# Nanobody mutations against a DUF3768 domain-containing protein

Target, a DUF3768 domain-containing protein from Hyphomicrobiales: MSNDPAIVAKIRELNDQLRTTATGGKIVIVGALSGQPLSEHAAALSHVRRFDKFDEGNDPYGEHDFGAFEIDGQRYHWKIDYFALDEMSGSEHPEDPNVTVRVLSIYYAEDQ

Starting nanobody binder, numbered sequentially like the target: EVQLVESGGGLVQAGGSLRLSCVASGISIGSDVMAWYRQPPGNERDWVATIRDGRTRAADSVKGRFTVSRDNAKNTLYLQMNSLEPEDTATYYCWDANYEIWGQGTLVTVSS

Computed backbone of the complex, before any changes:
């Protein structure tokens, strides 16, 4: 994670793009949630797309790369991970989409 | 069944130190995004410090004086408060961002 404000702003922009538009990376549903009906997947995706509850308590670095939400008593997480192009190691430059595979995962809180 | 229980608050003279503890039960906090907030008398709850991925960030008003840490063997989050000022008087709350749960709070009173 970089302390350079311009780099952080770029990471946040790319993360927001993936979360809100489903472009610039991969979105995957993992864990027990993956086995649930498509209607539950759609509801979870809708909540992730609309997520805006970022503050210093959950987003201390300003990257907009994690959130938690609840639907009908069930708790969900989403998070964005930055991989190198081989997807076997972390990206050394998350702000650069040419060397980063950005992956947004959605899952039940208890599966983290 | 999931609980956060704060302790360690009390009355302390300005310039003094306190260490707050937040013991979690029903969950493991080892990888969770955890934060401390405080609510001064008659005011809204304010962010104090967050720990995520082994890194920490604190509000400017407490930077250099307060340190958040975590002991996974004890499933406990700590807030070390040094150089306390009367303005630090508040109820301090532990918060787990992954489960979105609060502790009950522990009162810190800093006398001049």
């Amino acid at each position: 994670m970089s302390n350079d404000p311009a780099i952080v702003a770029k990471i946040r922009e790319l993360n927001d793009q993936l979360r809100t538009t489903a472009t610039g990376g991969k979105i995957v549903i993992v864990g027990a949630l993956s086995g649930q009906p498509l209607s539950e997947h759609a509801a979870a995706l809708s909540h992730v797309r609309r997520f805006d509850k970022f503050d210093e308590g959950n987003d201390p670095y300003g990257e907009h790369d994690f959130g938690a939400f609840e639907i009908d008593g069930q708790r969900y997480h989403w998070k964005i991970d930055y991989f190198a192009l081989d997807e076997m190691s972390g990206s050394e430059h998350p702000e650069d989409p040419n060397v980063t595979v950005r992956v947004l995962s959605i899952y039940y809180a208890e599966d983290q | 069944e999931v609980q956060l229980v704060e302790s360690g608050g009390g009355l302390v003279q300005a310039g003094g130190s306190l260490r707050l503890s937040c013991v979690a039960s029903g969950i493991s906090i080892g990888s969770d995004v955890m934060a401390w907030y405080r609510q001064p008398p008659g005011n809204e709850r304010d962010w104090v410090a967050t720990i995520r991925d082994g890194r920490t960030r604190a509000a400017d008003s407490v930077k250099g004086r307060f340190t958040v840490s975590r002991d996974n063997a004890k499933n406990t989050l700590y807030l070390q408060m040094n150089s306390l000022e009367p303005e630090d008087t508040a109820t301090y709350y532990c918060w787990d961002a992954n489960y979105e749960i609060w502790g009950q709070g522990t009162l810190v009173t800093v006398s001049s």

All structures and binding effects here are computed predictions, not experimental measurements.

## 1. Binder positions 57 and 99

The candidate p.Arg57Lys + p.Tyr99Trp was predicted to outperform the starting design and became the running best. In CDR2, Lys57 kept arginine's contacts with target Pro60 and added packing against Tyr61. In CDR3, Trp99 kept the backbone hydrogen bond to target Arg75 and also rested against Arg75, Ala109 and Glu110. Binder Asp32 lost its hydrogen bond to target Gln112. Broader packing may explain the gain, though neither mutation was tested alone.

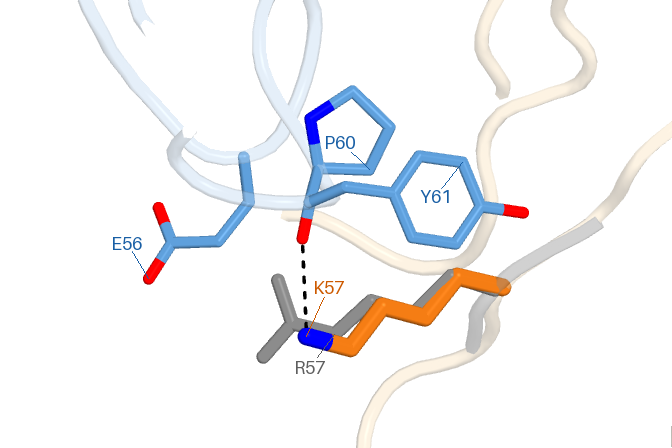
The p.Arg57Lys site, with the old side chain in gray, the new one in orange and target Glu56, Pro60 and Tyr61 in blue. Here and below, any dashes link polar atoms that lie close in one sampled model; the text counts only contacts that most of the models share.

## 2. Binder position 32

The predicted binding outcome for p.Asp32Glu, compared with the running best, was a wash, so Asp32 stayed. The longer CDR1 side chain hydrogen-bonded to target Gln112, which aspartate only grazed. Binder Trp99, however, lost its backbone bond to target Arg75, possibly offsetting the benefit.

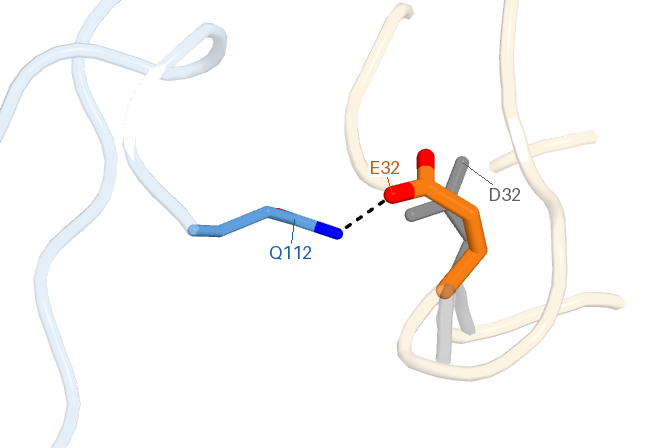
The p.Asp32Glu site with target Gln112.

## 3. Binder position 100

The predicted binding call for p.Glu100Asn was a loss, and it was dropped. Glu100 in CDR3 had formed salt bridges with target Lys53 and Arg75, whereas the shorter, neutral asparagine held no lasting contact. Losing all engagement with this basic patch may have contributed.

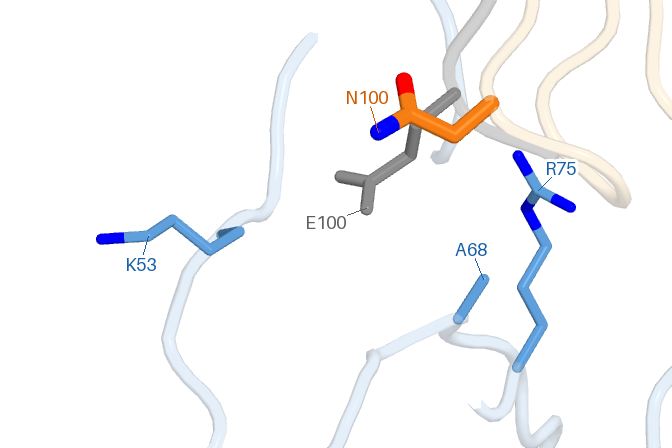
The p.Glu100Asn site with target Lys53, Ala68 and Arg75.

## 4. Binder positions 32 and 98

Introduced into the running best, p.Asp32Arg + p.Asn98Gln produced a large loss in predicted binding and was discarded. The candidate could not be placed reliably on the target. Asn98 in CDR3 had lain against target Phe66 and His77 and hydrogen-bonded to Gln112 and, through its backbone, His77. Lengthening it or reversing the charge at 32 could have disturbed that fit.

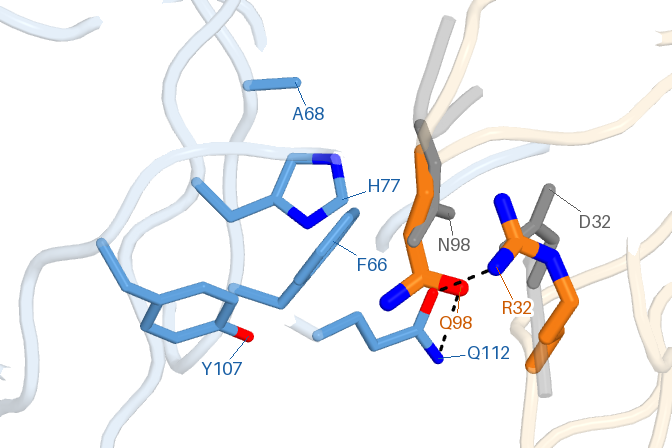
The p.Asp32Arg + p.Asn98Gln sites with target Phe66, Ala68, His77, Tyr107 and Gln112.

## 5. Binder position 100

The p.Glu100Thr candidate was predicted to roughly match the running best, which stood. Threonine gave up both salt bridges and only brushed target Ala68 and Arg75, while hydrogen bonds elsewhere were both gained and lost. The salt bridges therefore appeared dispensable, and lost charge alone could not explain the asparagine result.

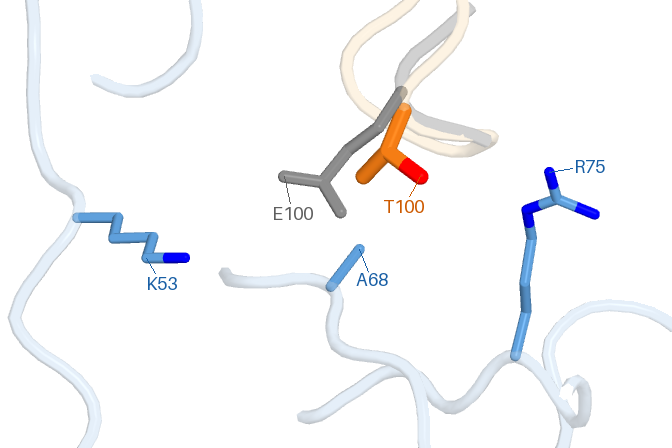
The p.Glu100Thr site with target Lys53, Ala68 and Arg75.

## 6. Binder position 33

For p.Val33Glu, the predicted binding outcome was a large loss, and it was rejected. Val33 in CDR1 had sat against target Asn58 and Phe66, but glutamate left the binding orientation uncertain. A carboxylate was probably costly to bury beside an aromatic ring and an acidic target loop.

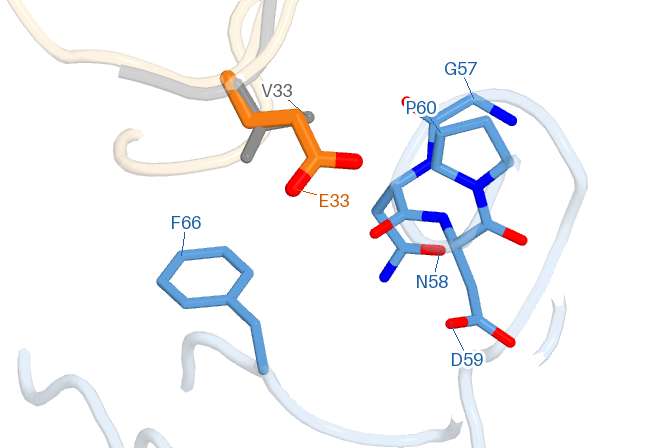
The p.Val33Glu site with target Gly57, Asn58, Asp59, Pro60 and Phe66.

## 7. Binder position 95

The predicted binding call for p.Trp95Tyr was a gain, and it joined the running best. Trp95 in CDR3 had pressed against target Gly57 and Asn58, whereas tyrosine made no persistent contact. Binder Thr50 and Lys57 also lost contacts. A smaller ring may have eased crowding, but the contacts did not explain the gain.

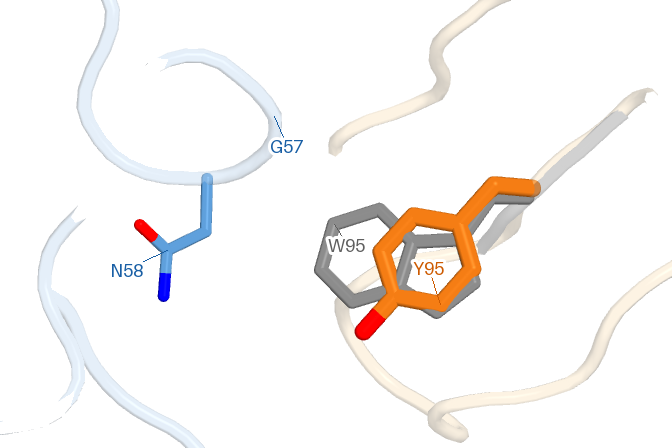
The p.Trp95Tyr site with target Gly57 and Asn58.

## 8. Binder position 33

Placed in the running best, p.Val33His produced no net change in predicted binding and was not kept. Histidine preserved valine's packing and added hydrogen bonds to the backbone of target Gly57 and Asn58, while binder Asn98 lost contact with target Phe66. The new bonds may only have repaid the cost of burying a polar ring.

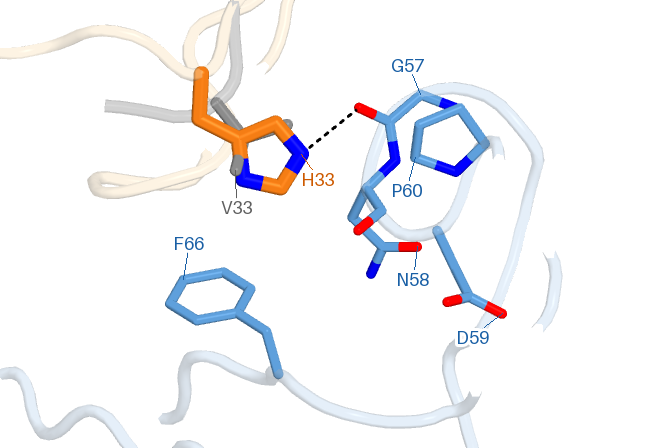
The p.Val33His site with target Gly57, Asn58, Asp59, Pro60 and Phe66.

## 9. Binder positions 97 and 99

The candidate p.Ala97Arg + p.Trp99Val was predicted to fall far below the running best and was set aside. No dependable binding arrangement emerged. In CDR3, Ala97 had fitted against target Asn58, and Trp99 had covered Arg75, Ala109 and Glu110. Crowding by arginine, the loss of the broad indole ring, or both could have been responsible.

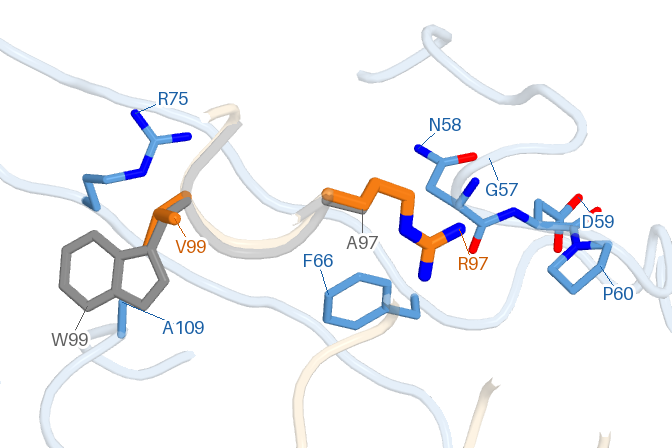
The p.Ala97Arg + p.Trp99Val variant laid onto the earlier design's pose, with target Gly57, Asn58, Asp59, Pro60, Phe66, Arg75 and Ala109.

## 10. Binder position 98

The predicted binding outcome for p.Asn98Met was a loss against the running best, so Asn98 stayed. Methionine retained packing against target Phe66 and His77, touched Gln112 and made a backbone hydrogen bond to His77. These contacts did not account for the loss, though the site may prefer a compact amide.

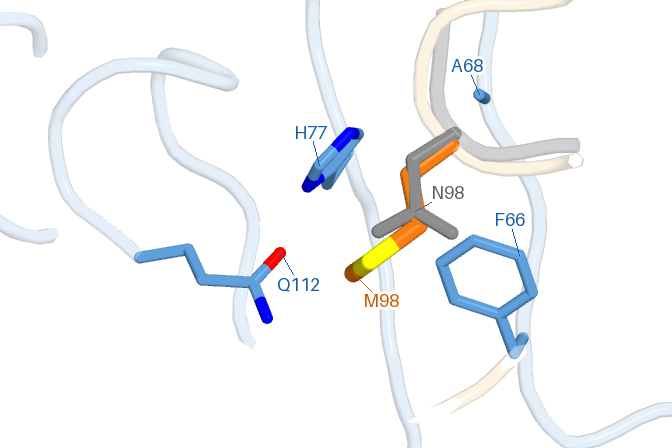
The p.Asn98Met site with target Phe66, Ala68, His77 and Gln112.

## 11. Binder positions 52 and 55

The predicted binding call for p.Arg52Met + p.Arg55Trp was a large loss, and the pair was discarded. Its position on the target was unresolved. In CDR2, Arg52 had formed a salt bridge with target Asp65 and touched Phe66, while Arg55 had lain against Tyr61. Removing two positive charges facing an acidic region was a plausible cause, though the mutations were not separated.

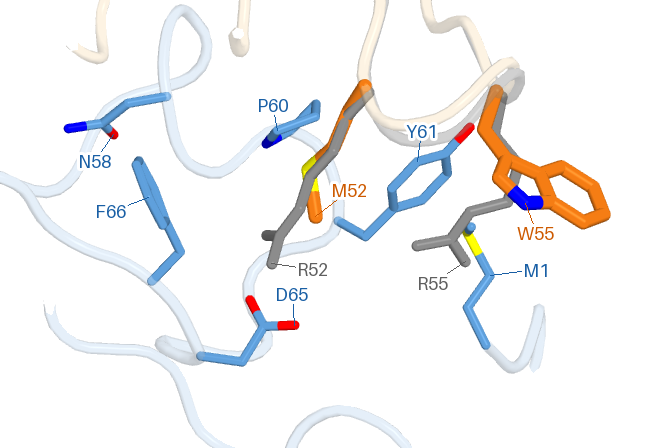
The p.Arg52Met + p.Arg55Trp sites with target Met1, Asn58, Pro60, Tyr61, Asp65 and Phe66.

## 12. Binder position 52

Introduced into the running best, p.Arg52Lys produced a large gain in predicted binding and was carried forward. Lysine kept the salt bridge with target Asp65 and leaned on Pro60 instead of Phe66. Binder Lys57 regained contact with target Tyr61, although binder Asp53 now lay near the like-charged Asp65. The slimmer cation may have fitted better, but these modest shifts only partly explained so large a gain.

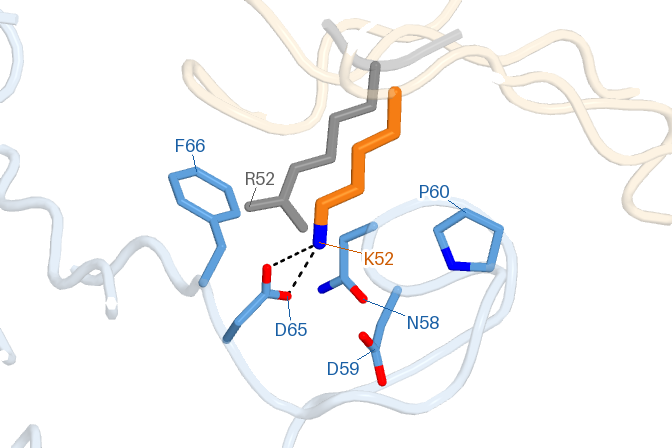
The p.Arg52Lys site with target Asn58, Asp59, Pro60, Asp65 and Phe66.

## 13. Binder positions 95 and 97

The candidate p.Tyr95Asp + p.Ala97Asp was predicted to underperform the running best by a wide margin and was dropped. Asp95 lost tyrosine's faint contact with target Gly57. Asp97 kept alanine's packing and added a hydrogen bond to target Asn58, and binder Lys52 gained a salt bridge with target Asp59. Two new negative charges near the acidic loop probably outweighed those additions.

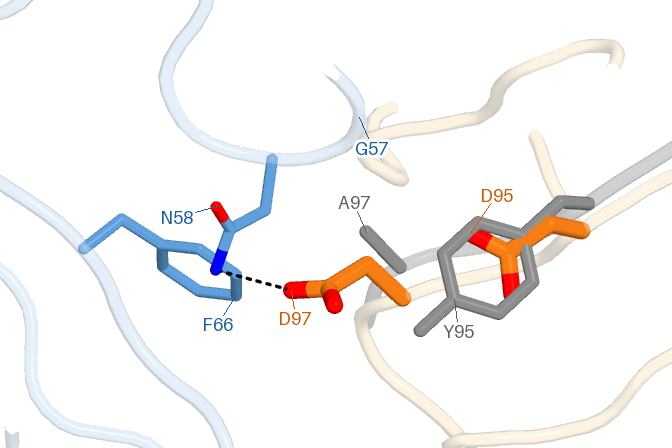
The p.Tyr95Asp + p.Ala97Asp sites with target Gly57, Asn58 and Phe66.

## 14. Binder positions 31 and 98

For p.Ser31Ala + p.Asn98Ser, the predicted binding outcome was a loss, leaving the running best unchanged. In CDR1, Ala31 replaced serine's hydrogen bond to target Gln112 with a backbone bond and packing. Ser98 kept only the backbone bond to target His77, losing asparagine's packing and its bond to Gln112. That thinner contact was a plausible cause, though it was not isolated.

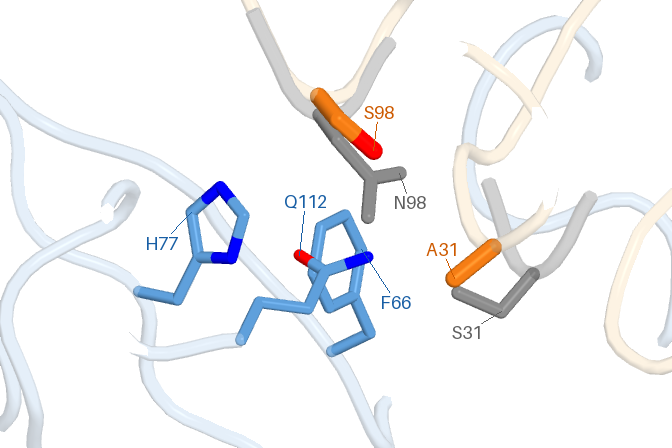
The p.Ser31Ala + p.Asn98Ser sites with target Phe66, His77 and Gln112.

## 15. Binder positions 35 and 55

The predicted binding call for p.Ala35Phe + p.Arg55Glu was a large loss, and neither was retained. The candidate found no well-defined placement. Ala35 in CDR1 had just reached target Gly57, perhaps leaving little room for a ring. Arg55 had rested against target Met1 and Tyr61 and hydrogen-bonded to Asn3, and a glutamate there risked repulsion from target Glu63. Either mutation could have been the cause.

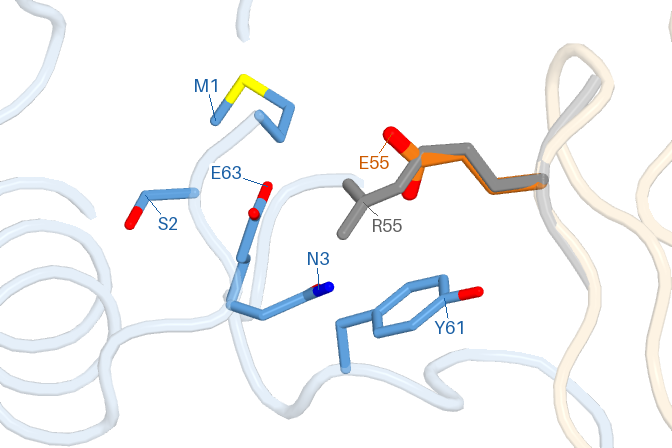
The variant carrying p.Arg55Glu laid onto the earlier design's pose, with target Met1, Ser2, Asn3, Tyr61 and Glu63.

## 16. Binder position 100

Placed in the running best, p.Glu100Asp produced no net change in predicted binding, so Glu100 stayed. The shorter acid lost glutamate's salt bridge and packing with target Arg75 and only skimmed that residue. As with threonine, the bridge seemed optional.

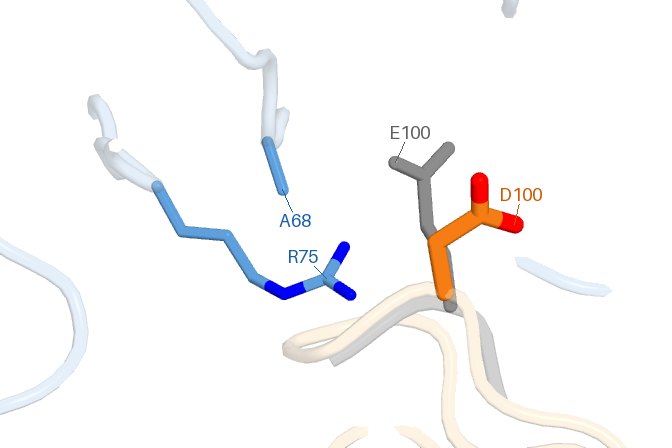
The p.Glu100Asp site with target Ala68 and Arg75.

## 17. Binder position 33

The p.Val33Ile candidate was predicted to outperform the running best and replaced it. Isoleucine contacted the same target residues as valine, Asn58 and Phe66. Its extra carbon may have filled the space more snugly, without the burial cost of glutamate or histidine.

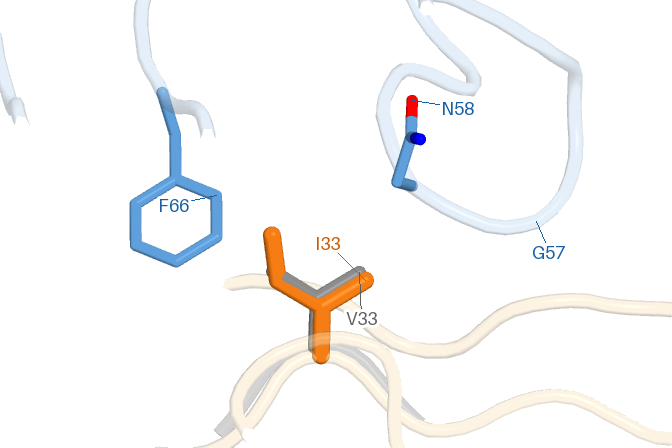
The p.Val33Ile site with target Gly57, Asn58 and Phe66.

## The resulting design and what the target favors

The best design carried p.Val33Ile + p.Arg52Lys + p.Arg57Lys + p.Trp95Tyr + p.Tyr99Trp. It was predicted to bind far better than the start, with a confidently modelled interface.

Final sequence: EVQLVESGGGLVQAGGSLRLSCVASGISIGSDIMAWYRQPPGNERDWVATIKDGRTKAADSVKGRFTVSRDNAKNTLYLQMNSLEPEDTATYYCYDANWEIWGQGTLVTVSS

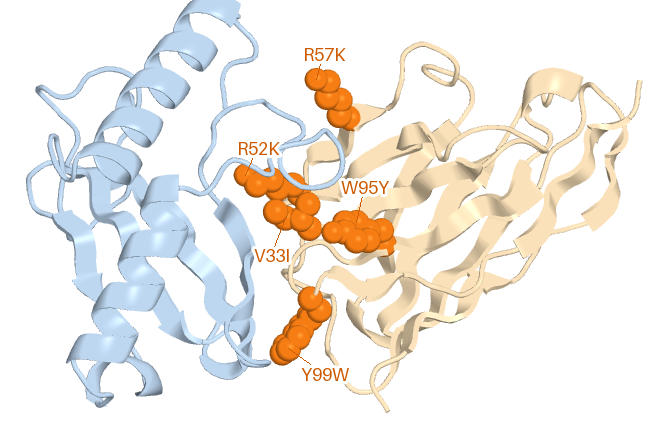
The whole final complex, with the target in pale blue, the binder in pale orange and the side chains that differ from the start as orange spheres.

Along the target's acidic loop region from Glu56 to Asp65, the predictions favored a basic CDR2. Binder Lys52 paired with target Asp65, while binder Arg55 and Lys57 lay against target Tyr61. Binder Tyr37, Trp47 and Thr50, never varied, hydrogen-bonded to the target backbone at Glu56 and Gly57.

Against target Asn58 and Phe66, the predictions favored a branched hydrophobic side chain at binder position 33, with isoleucine the best tried. Binder position 95 did better with tyrosine than tryptophan, and alanine remained at 97. Asparagine was the best option tried at binder position 98, spanning target Phe66, His77 and Gln112. Binder Trp99, adopted as part of a pair, covered target Arg75, Ala109 and Glu110. Binder position 100 accepted glutamate, aspartate or threonine, but fared worse with asparagine.

The predictions argued against an acid at binder position 33 and against paired acids at 95 and 97. They also disfavored candidates that removed positive charge from CDR2 or put bulk at 35 or 97, although that evidence came only from paired mutations. Overall, they favored conservative changes that preserved charge and adjusted fit, and extra hydrogen bonds alone did not reliably improve predicted binding.